A hydrophobic leucine, lying on a helix among charged side chains, marks the site studied here on the DUF1937 family protein from Methylophaga. The binder is a nanobody (VHH) of 121 residues. All structures and binding effects are computed, not measured, and may be mistaken.

Target sequence: MIYIASPYSHKDPAVMQHRYEKVKEYTAYLMRIGAAAYSPIVHGHDIARSHELPTDWEFWKAHCLAMLRKADQMQVLKLPGWQESKGVQAEIEFCRLCGINIYYREMPGVSNG

Starting nanobody sequence: QVQLVESGGRLVQTGGSLRLSCAASGDTSGVFLYGWFRQAPGKEREFVAAIFTDGDITYYADSVAGRFTISRDNAKNTVALQMNSLKPEDTAIYYCAALRISSSNTARSYWGQGTQVTVSS

Computed backbone of the complex, before any changes:
């Protein structure tokens, strides 16, 4: 399975919603070409909203790393803010620790930033 | 900086038990996960077990599930691996590892120097 790391948590809910929409679009792209793809944000966004779960790394880190441990690779989706994301940086270092290959990706069809 | 020192590795017979300990020192604030890894001669380093620093959530490799238990001692700076029902396949150098994230969201990993576990038939 491909684990997709991307930024999510933000003080502005509109930014979180946008980040969710973009990674959902990227996940669909991978699924369309037949990949077994997993994003913790696509998985958890509506669960957290519907059932009032926290949206921060401290709450989700156990779930995220449990799924990442079982991944064949991680792809970092380079949405704005990915380098400052606590979750993304922890996931990168976990992959380095465990020997999980990391690939850095842009949204498909982005040719003029 | 985080320093990790493993201890407790020795020769044991098949079916035996052994407890490894890892002492963490230095700037351990921001460590969110401790883990045990092992490396047998001629093989790549492999995951054994992990524990989060803010809960009892633990993870195990399939090869050790039900036989090994990772725990944190009362001191919070000591991580233990209880190994039961040992098999010759468990023979390896065992490494303690820590994942730390700083207030600036910089993540780093730290490794100990390893302790040798040998399981004889």
């Amino acid at each position: 399975m491909i684990y997709i790391a991307s930024p999510y948590s933000h003080k502005d809910p509109a930014v979180m919603q946008h980040r969710y929409e973009k990674v959902k679009e990227y996940t669909a792209y991978l699924m369309r070409i037949g990949a077994a793809a997993y994003s913790p944000i696509v998985h958890g966004h509506d669960i957290a909203r519907s059932h009032e779960l926290p949206t921060d790394w401290e709450f989700w880190k156990a779930h995220c790393l449990a799924m990442l441990r079982k991944a064949d690779q991680m792809q970092v989706l380079k949405l704005p803010g990915w380098q400052e994301s606590k979750g993304v940086q922890a996931e990168i270092e976990f992959c380095r620790l465990c020997g999980i290959n990391i690939y850095y990706r842009e949204m498909p069809g982005v040719s003029n930033g | 900086q985080v320093q990790l020192v493993e201890s407790g590795g020795r020769l044991v017979q098949t079916g035996g038990s052994l407890r490894l300990s890892c002492a963490a020192s230095g700037d351990t604030s921001g460590v969110f996960l401790y883990g045990w890894f092992r490396q047998a001669p001629g093989k790549e380093r492999e995951f054994v077990a992990a524990i989060f620093t803010d809960g009892d959530i633990t993870y195990y490799a399939d090869s050790v599930a039900g036989r090994f238990t990772i725990s944190r001692d009362n001191a919070k700076n000591t991580v233990a691996l209880q190994m039961n029902s040992l098999k010759p396949e468990d023979t390896a150098i065992y490494y303690c590892a820590a994942l730390r994230i700083s207030s600036s969201n910089t993540a780093r990993s730290y490794w100990g120097q390893g302790t040798q576990v040998t399981v004889s038939s």

Residues are numbered sequentially along each chain, not by an antibody scheme. The leucine is target L97, and it belongs to a helical stretch that also presents K86, Q89, A90, E93, F94, R96 and C98. A second helical stretch supplies E58, K61, A62, L65, A66 and R69. In the starting model, the nanobody's CDR3 and framework residues F37 and W111 cover the first stretch, while CDR2 faces the second. Each design is compared with the parent sequence, meaning the best one found up to that point.

## Design 1: S29->F

After S29->F, the predicted affinity for the target is about the same. Position 29 lies in the nanobody's CDR1, and neither serine nor phenylalanine makes a lasting contact with the target. The added hydrophobic ring apparently has no surface to bury itself against, and the mutation is not kept.

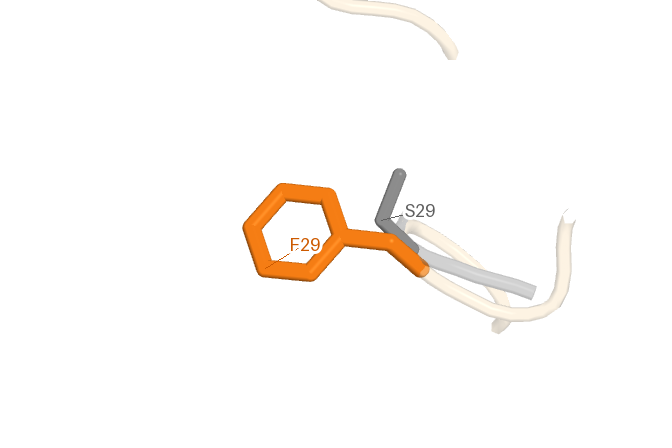
S29->F has no target residue near enough to draw; in the close-ups, the old side chain is gray, the new one orange and target residues blue. Here and below, any dashes link polar atoms that lie close in one sampled model; only those that persist from model to model count as bonds in the text.

## Design 2: L99->F

The L99->F variant is built from the parent sequence and is predicted to be a far weaker binder. In CDR3, L99 rests against target E93, F94 and L97. With phenylalanine, no reliable binding arrangement emerges, so there are no new contacts to examine. The ring preserves hydrophobicity but is larger and flatter, which suggests that shape matters here. L99 stays.

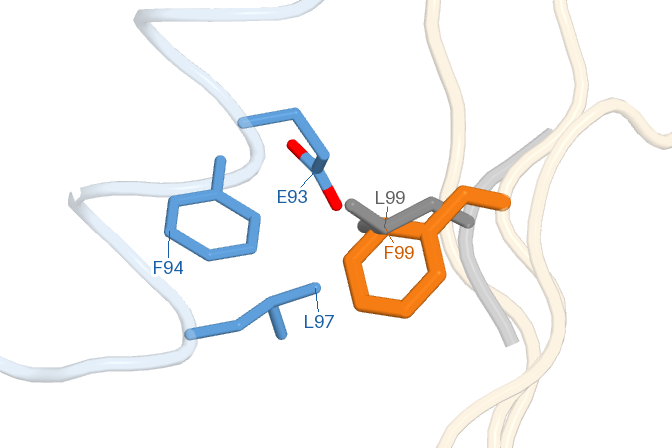
L99->F is shown with target E93, F94 and L97.

## Design 3: D54->S and S109->F

Taken together, D54->S and S109->F bring a large predicted loss. In the parent, D54 of CDR2 forms a salt bridge with target K61, although it also lies near the like charge of E58. S109 of CDR3 hydrogen-bonds to target E93 through both backbone and side chain. The variant cannot be placed on the target with confidence. One mutation removes a charge and the other a hydroxyl, so either could be responsible, and neither is kept.

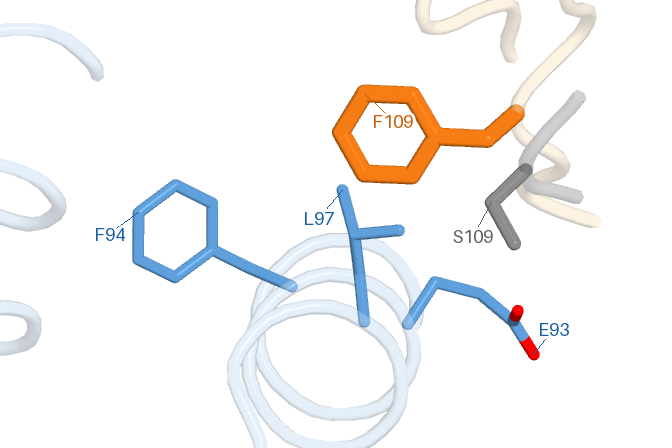
S109->F is shown with target E93, F94 and L97.

## Design 4: F52->L

After F52->L, the modelled affinity is higher. The CDR2 phenylalanine lies against target K61, A62 and L65, whereas the leucine in this model engages only A62. Since contact is lost, extra packing does not explain the improvement. A smaller, more flexible side chain may let the loop settle more comfortably against the helix. This design becomes the parent sequence.

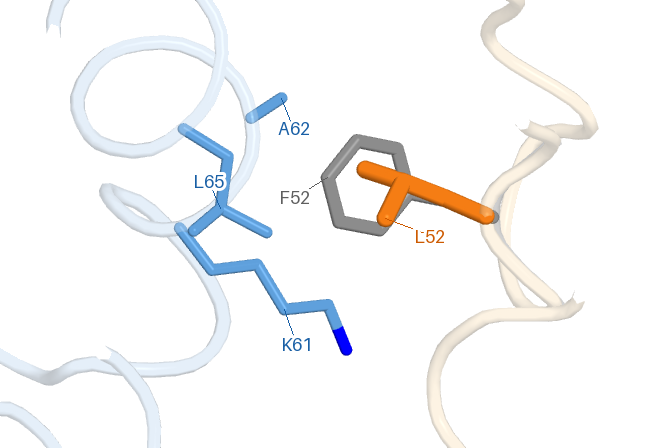
F52->L is shown with target K61, A62 and L65.

## Design 5: S109->H

Built from the new parent, the S109->H variant is predicted to bind far more strongly. In the model of that parent, S109 no longer makes its original hydrogen bonds and only grazes target E93 and L97. Histidine restores both the backbone and side-chain bonds to E93, and it lies against E93, R96 and L97.

The imidazole ring seems well suited to this boundary between polar and hydrophobic surface, since it can donate a hydrogen bond to a carboxylate while covering neighbouring carbon atoms. Its success also suggests that ring bulk alone does not explain the outcome of design 3. H109 is carried forward alongside L52.

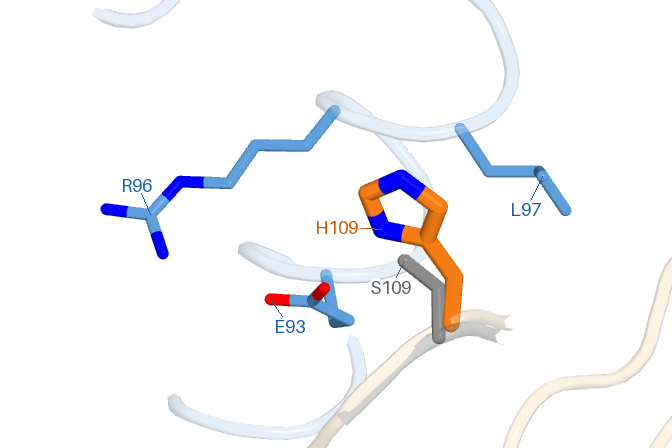
S109->H is shown with target E93, R96 and L97.

## Design 6: R108->K

For R108->K, the computed verdict is neutral. Both side chains at this CDR3 position only brush target E93, and neither forms a salt bridge with it. Exchanging one long, positively charged residue for another seems to matter little at so marginal a contact. The parent retains R108.

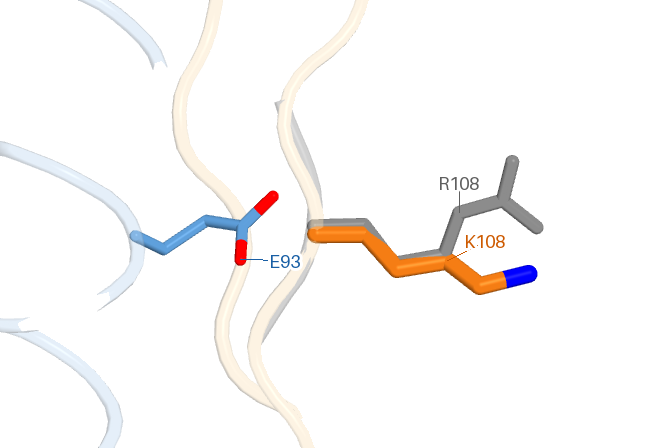
R108->K is shown with target E93.

## Design 7: L99->H

After L99->H, the predicted affinity is far lower. Leucine's contacts with target E93, F94 and L97 give way to a complex too uncertain to interpret. Although histidine suits position 109, here it would put a polar, flat ring against the hydrophobic F94 and L97. As with phenylalanine, a poor match in shape is plausible, perhaps compounded by the cost of burying nitrogen atoms. The mutation is discarded.

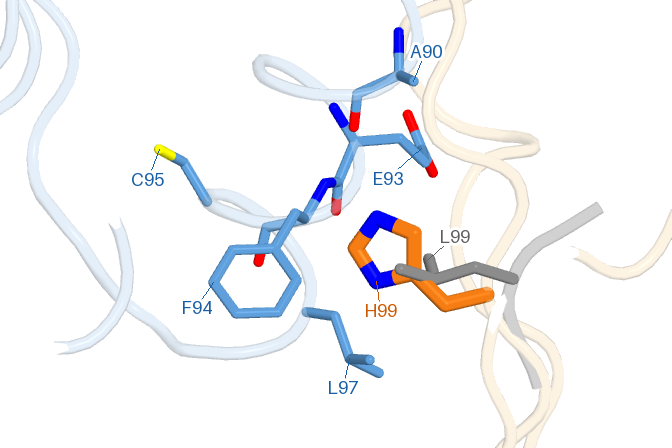
L99->H, with the variant laid onto the earlier design's pose, is shown with target A90, E93, F94, C95 and L97.

## Design 8: L99->P

The L99->P variant, made from the same parent, is also expected to be a far weaker binder. It yields no dependable model of the complex. Proline lacks leucine's reach toward target E93, F94 and L97, and it constrains the CDR3 backbone. With aromatic, polar and cyclic replacements all faring badly, the simplest inference is that this patch needs something close to leucine's size and shape. L99 remains.

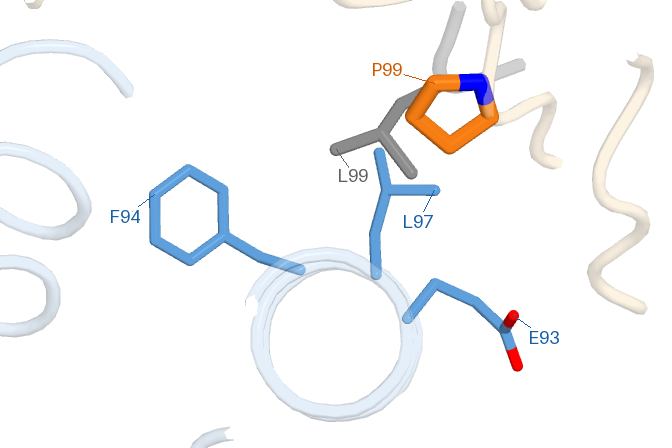
L99->P is shown with target E93, F94 and L97.

## Design 9: A107->P

The prediction for A107->P is a large loss. In CDR3, alanine sits against target E93, and proline keeps that contact while adding Q89. Elsewhere, however, the backbone hydrogen bond from nanobody Y60 to target R69 disappears. Proline may alter the loop enough to shift the whole nanobody, so that a local addition costs a distant interaction. A107 is retained.

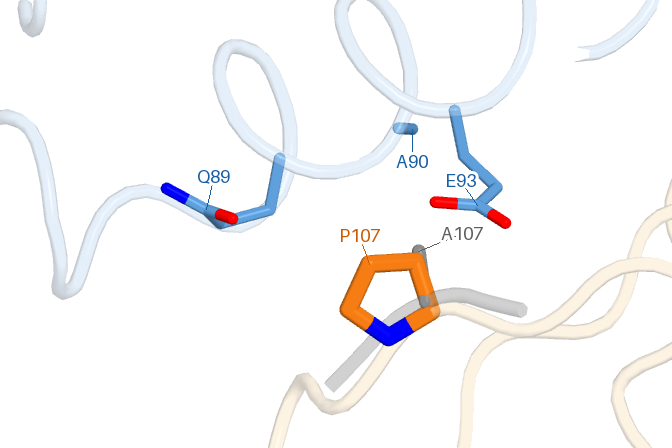
A107->P is shown with target Q89, A90 and E93.

## Design 10: I57->L and L99->H

After I57->L and L99->H together, the computed affinity is far lower. In the parent, I57 of CDR2 makes only glancing contact with target A62, while L99 meets E93, F94 and L97. No trustworthy arrangement is found for the variant. Because L99->H alone produces this kind of result, the design says nothing definite about leucine at position 57. Neither mutation is adopted.

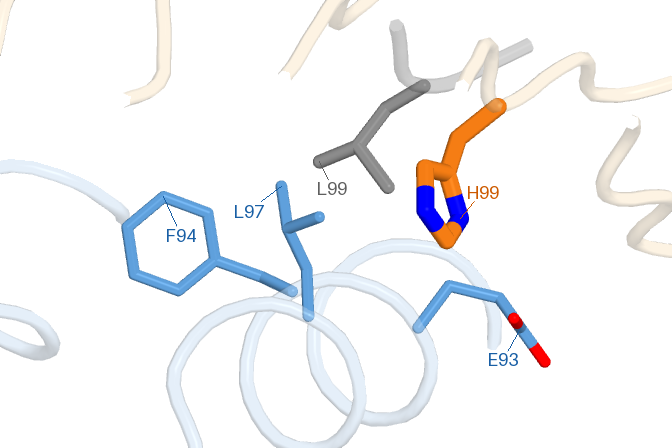
L99->H is shown with target E93, F94 and L97.

## Design 11: D54->N and I101->R

The variant carrying D54->N and I101->R is predicted to bind far more weakly than the parent. Neutral asparagine escapes the repulsion from target E58 but forfeits the salt bridge to K61, and it hardly reaches either residue. In CDR3, I101 lies against target K86 and A90. Arginine keeps the K86 contact and forms a salt bridge with E58, but loses A90.

The new ion pair evidently does not rescue the design. The lost K61 bridge, the lost hydrophobic contact and a positive charge placed beside K86 are all possible causes, which this pair of mutations cannot separate. Both are dropped.

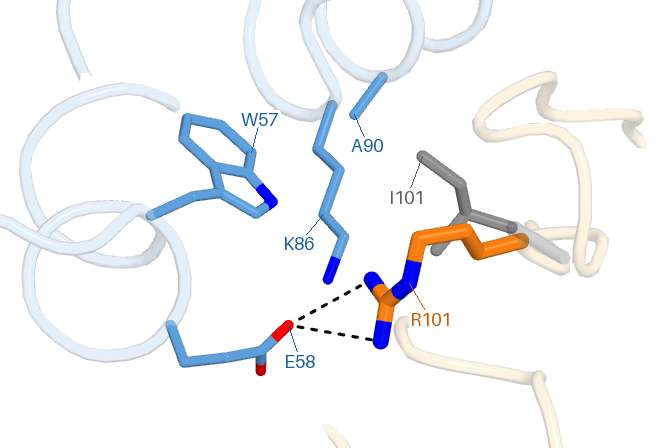
I101->R is shown with target W57, E58, K86 and A90.

## Design 12: L33->W

With L33->W, the modelled result is a large loss. L33 of CDR1 nestles against target F94, which nanobody L99 also touches. The tryptophan variant has no well-defined position on the target. Its double ring is probably too bulky for the space beside F94, although no reliable structure confirms a clash. The parent keeps L33.

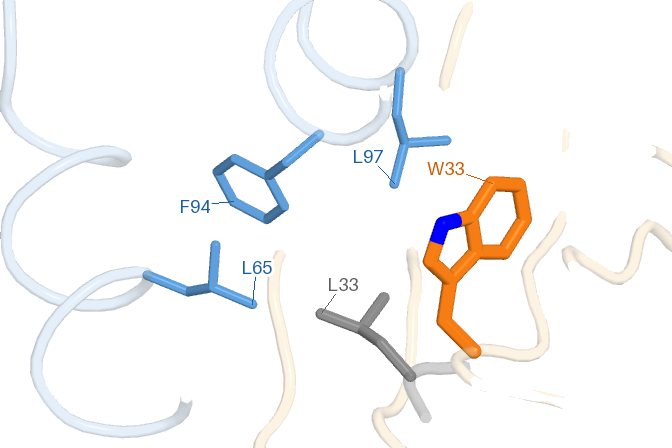
L33->W is shown with target L65, F94 and L97.

## Design 13: Y59->L

After Y59->L, the expected affinity is essentially unchanged. The CDR2 tyrosine hydrogen-bonds to the backbone of target A62 and rests against A66. Leucine gives up the bond but preserves the A66 contact. The bond therefore appears dispensable, perhaps because water can satisfy the same groups. With no advantage to the mutation, Y59 stays.

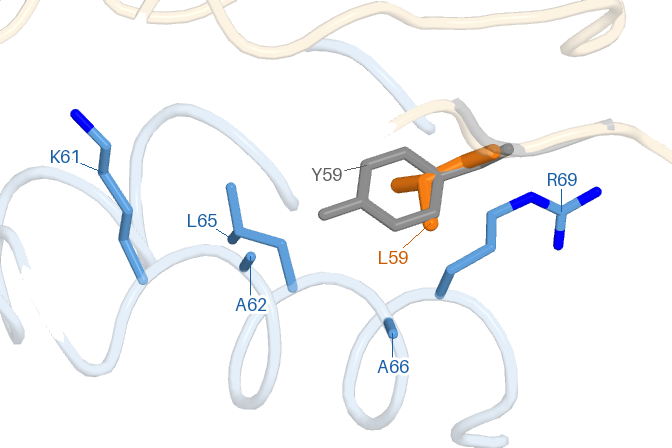
Y59->L is shown with target K61, A62, L65, A66 and R69.

## Design 14: F32->I

The F32->I variant is built from the parent sequence and is computed to be a far weaker binder. F32 of CDR1 spans the two helical stretches, touching target L65 and A90. Isoleucine only skims K61 and A90, and the contact between nanobody A97 and target L97 is lost as well. The shorter, branched side chain seems unable to fill the space that the ring occupies. F32 is retained.

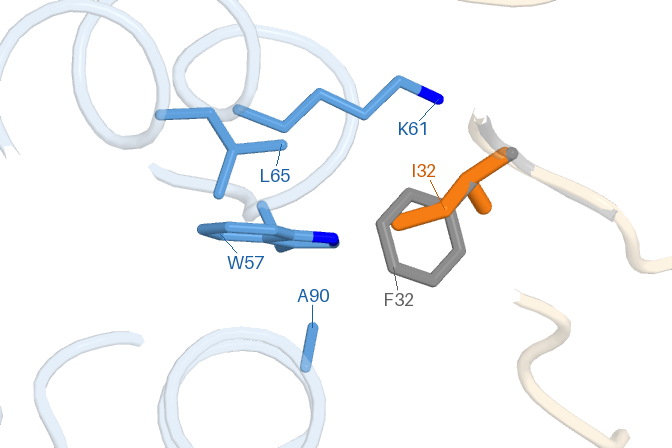
F32->I is shown with target W57, K61, L65 and A90.

## Design 15: G55->S and I57->V

For G55->S and I57->V together, the predicted verdict is a gain. Both positions lie in CDR2. Neither glycine nor serine at 55 makes a persistent target contact, whereas valine at 57 sits firmly against target A62, which isoleucine only grazes. The shorter side chain may allow a closer approach, and serine may influence the loop's conformation. Neither is tested alone, so the credit belongs to the pair, and both enter the parent sequence.

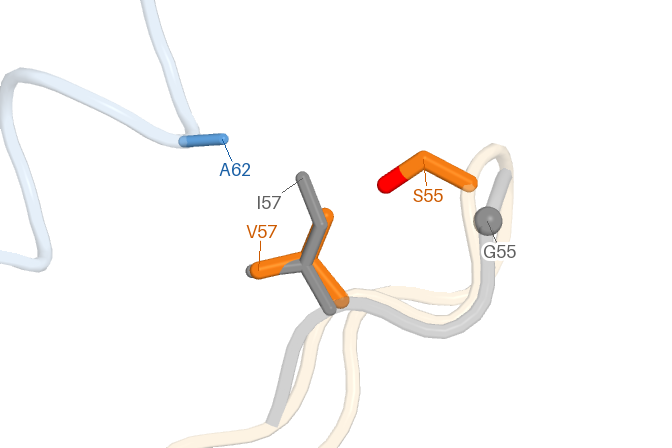
I57->V and G55->S are shown with target A62.

## Design 16: L52->I

After L52->I, the predicted affinity is lower. In this parent, the CDR2 leucine contacts target K61 and A62, and isoleucine adds L65. Nanobody F32 also gains contact with L65, and framework F47 with R69, but H109 loses its contact with target R96.

Branching close to the backbone may nudge the nanobody into a less favorable position, though the contacts do not settle the cause. Phenylalanine and isoleucine both reach L65, yet each fares worse than leucine, so that contact is no guide to improvement. L52 is kept.

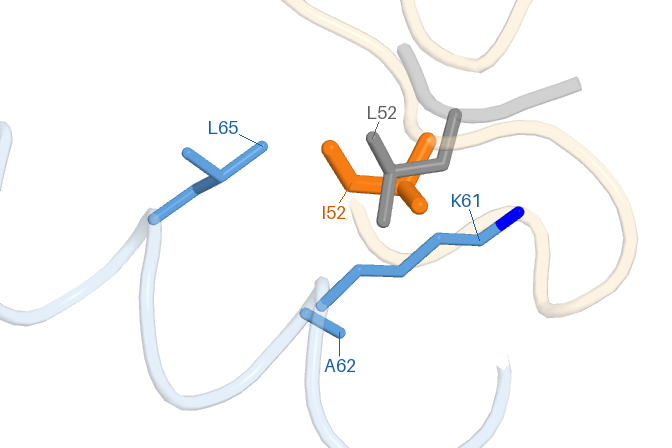
L52->I is shown with target K61, A62 and L65.

## The resulting interface

The best sequence is that of design 15, which carries F52->L, G55->S, I57->V and S109->H. It is predicted to bind far better than the starting nanobody, and its interface is modelled with confidence.

Final nanobody sequence: QVQLVESGGRLVQTGGSLRLSCAASGDTSGVFLYGWFRQAPGKEREFVAAILTDSDVTYYADSVAGRFTISRDNAKNTVALQMNSLKPEDTAIYYCAALRISSSNTARHYWGQGTQVTVSS

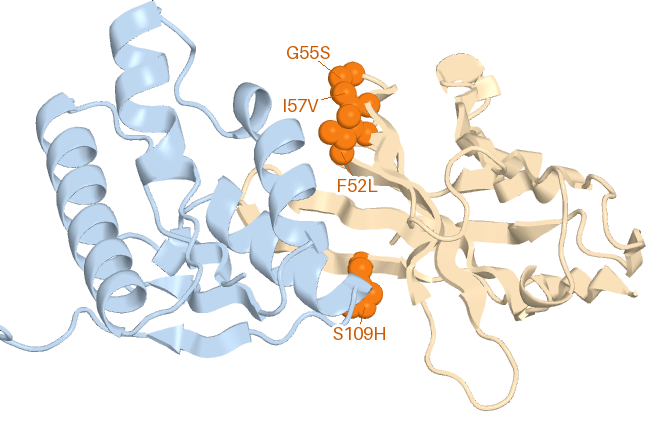
The whole final complex is shown with the target in pale blue, the binder in pale orange and the side chains that differ from the start as orange spheres.

The predictions favor a closely fitted hydrophobic core over target A90, F94 and L97. On the nanobody, this means leucine at 99 and 33 and phenylalanine at 32, with the untested F37, A97 and W111 completing the cover of L97. At the polar border, they favor histidine at 109, which hydrogen-bonds to target E93 while lying against R96 and L97.

Around target K61 and A62, the models prefer moderately sized aliphatic residues: leucine at 52, and valine at 57 in company with serine at 55. Nanobody D54 and I101 are prudent to retain, although neither is tested in isolation. Positions 29, 59 and 108 tolerate the single substitutions tried.

The predictions argue against aromatic rings at 99, tryptophan at 33, isoleucine at 32 or 52, and proline at 99 or 107. For this target, they favor side chains that fit the available space and preserve the rest of the interface over those that merely add bulk or contacts.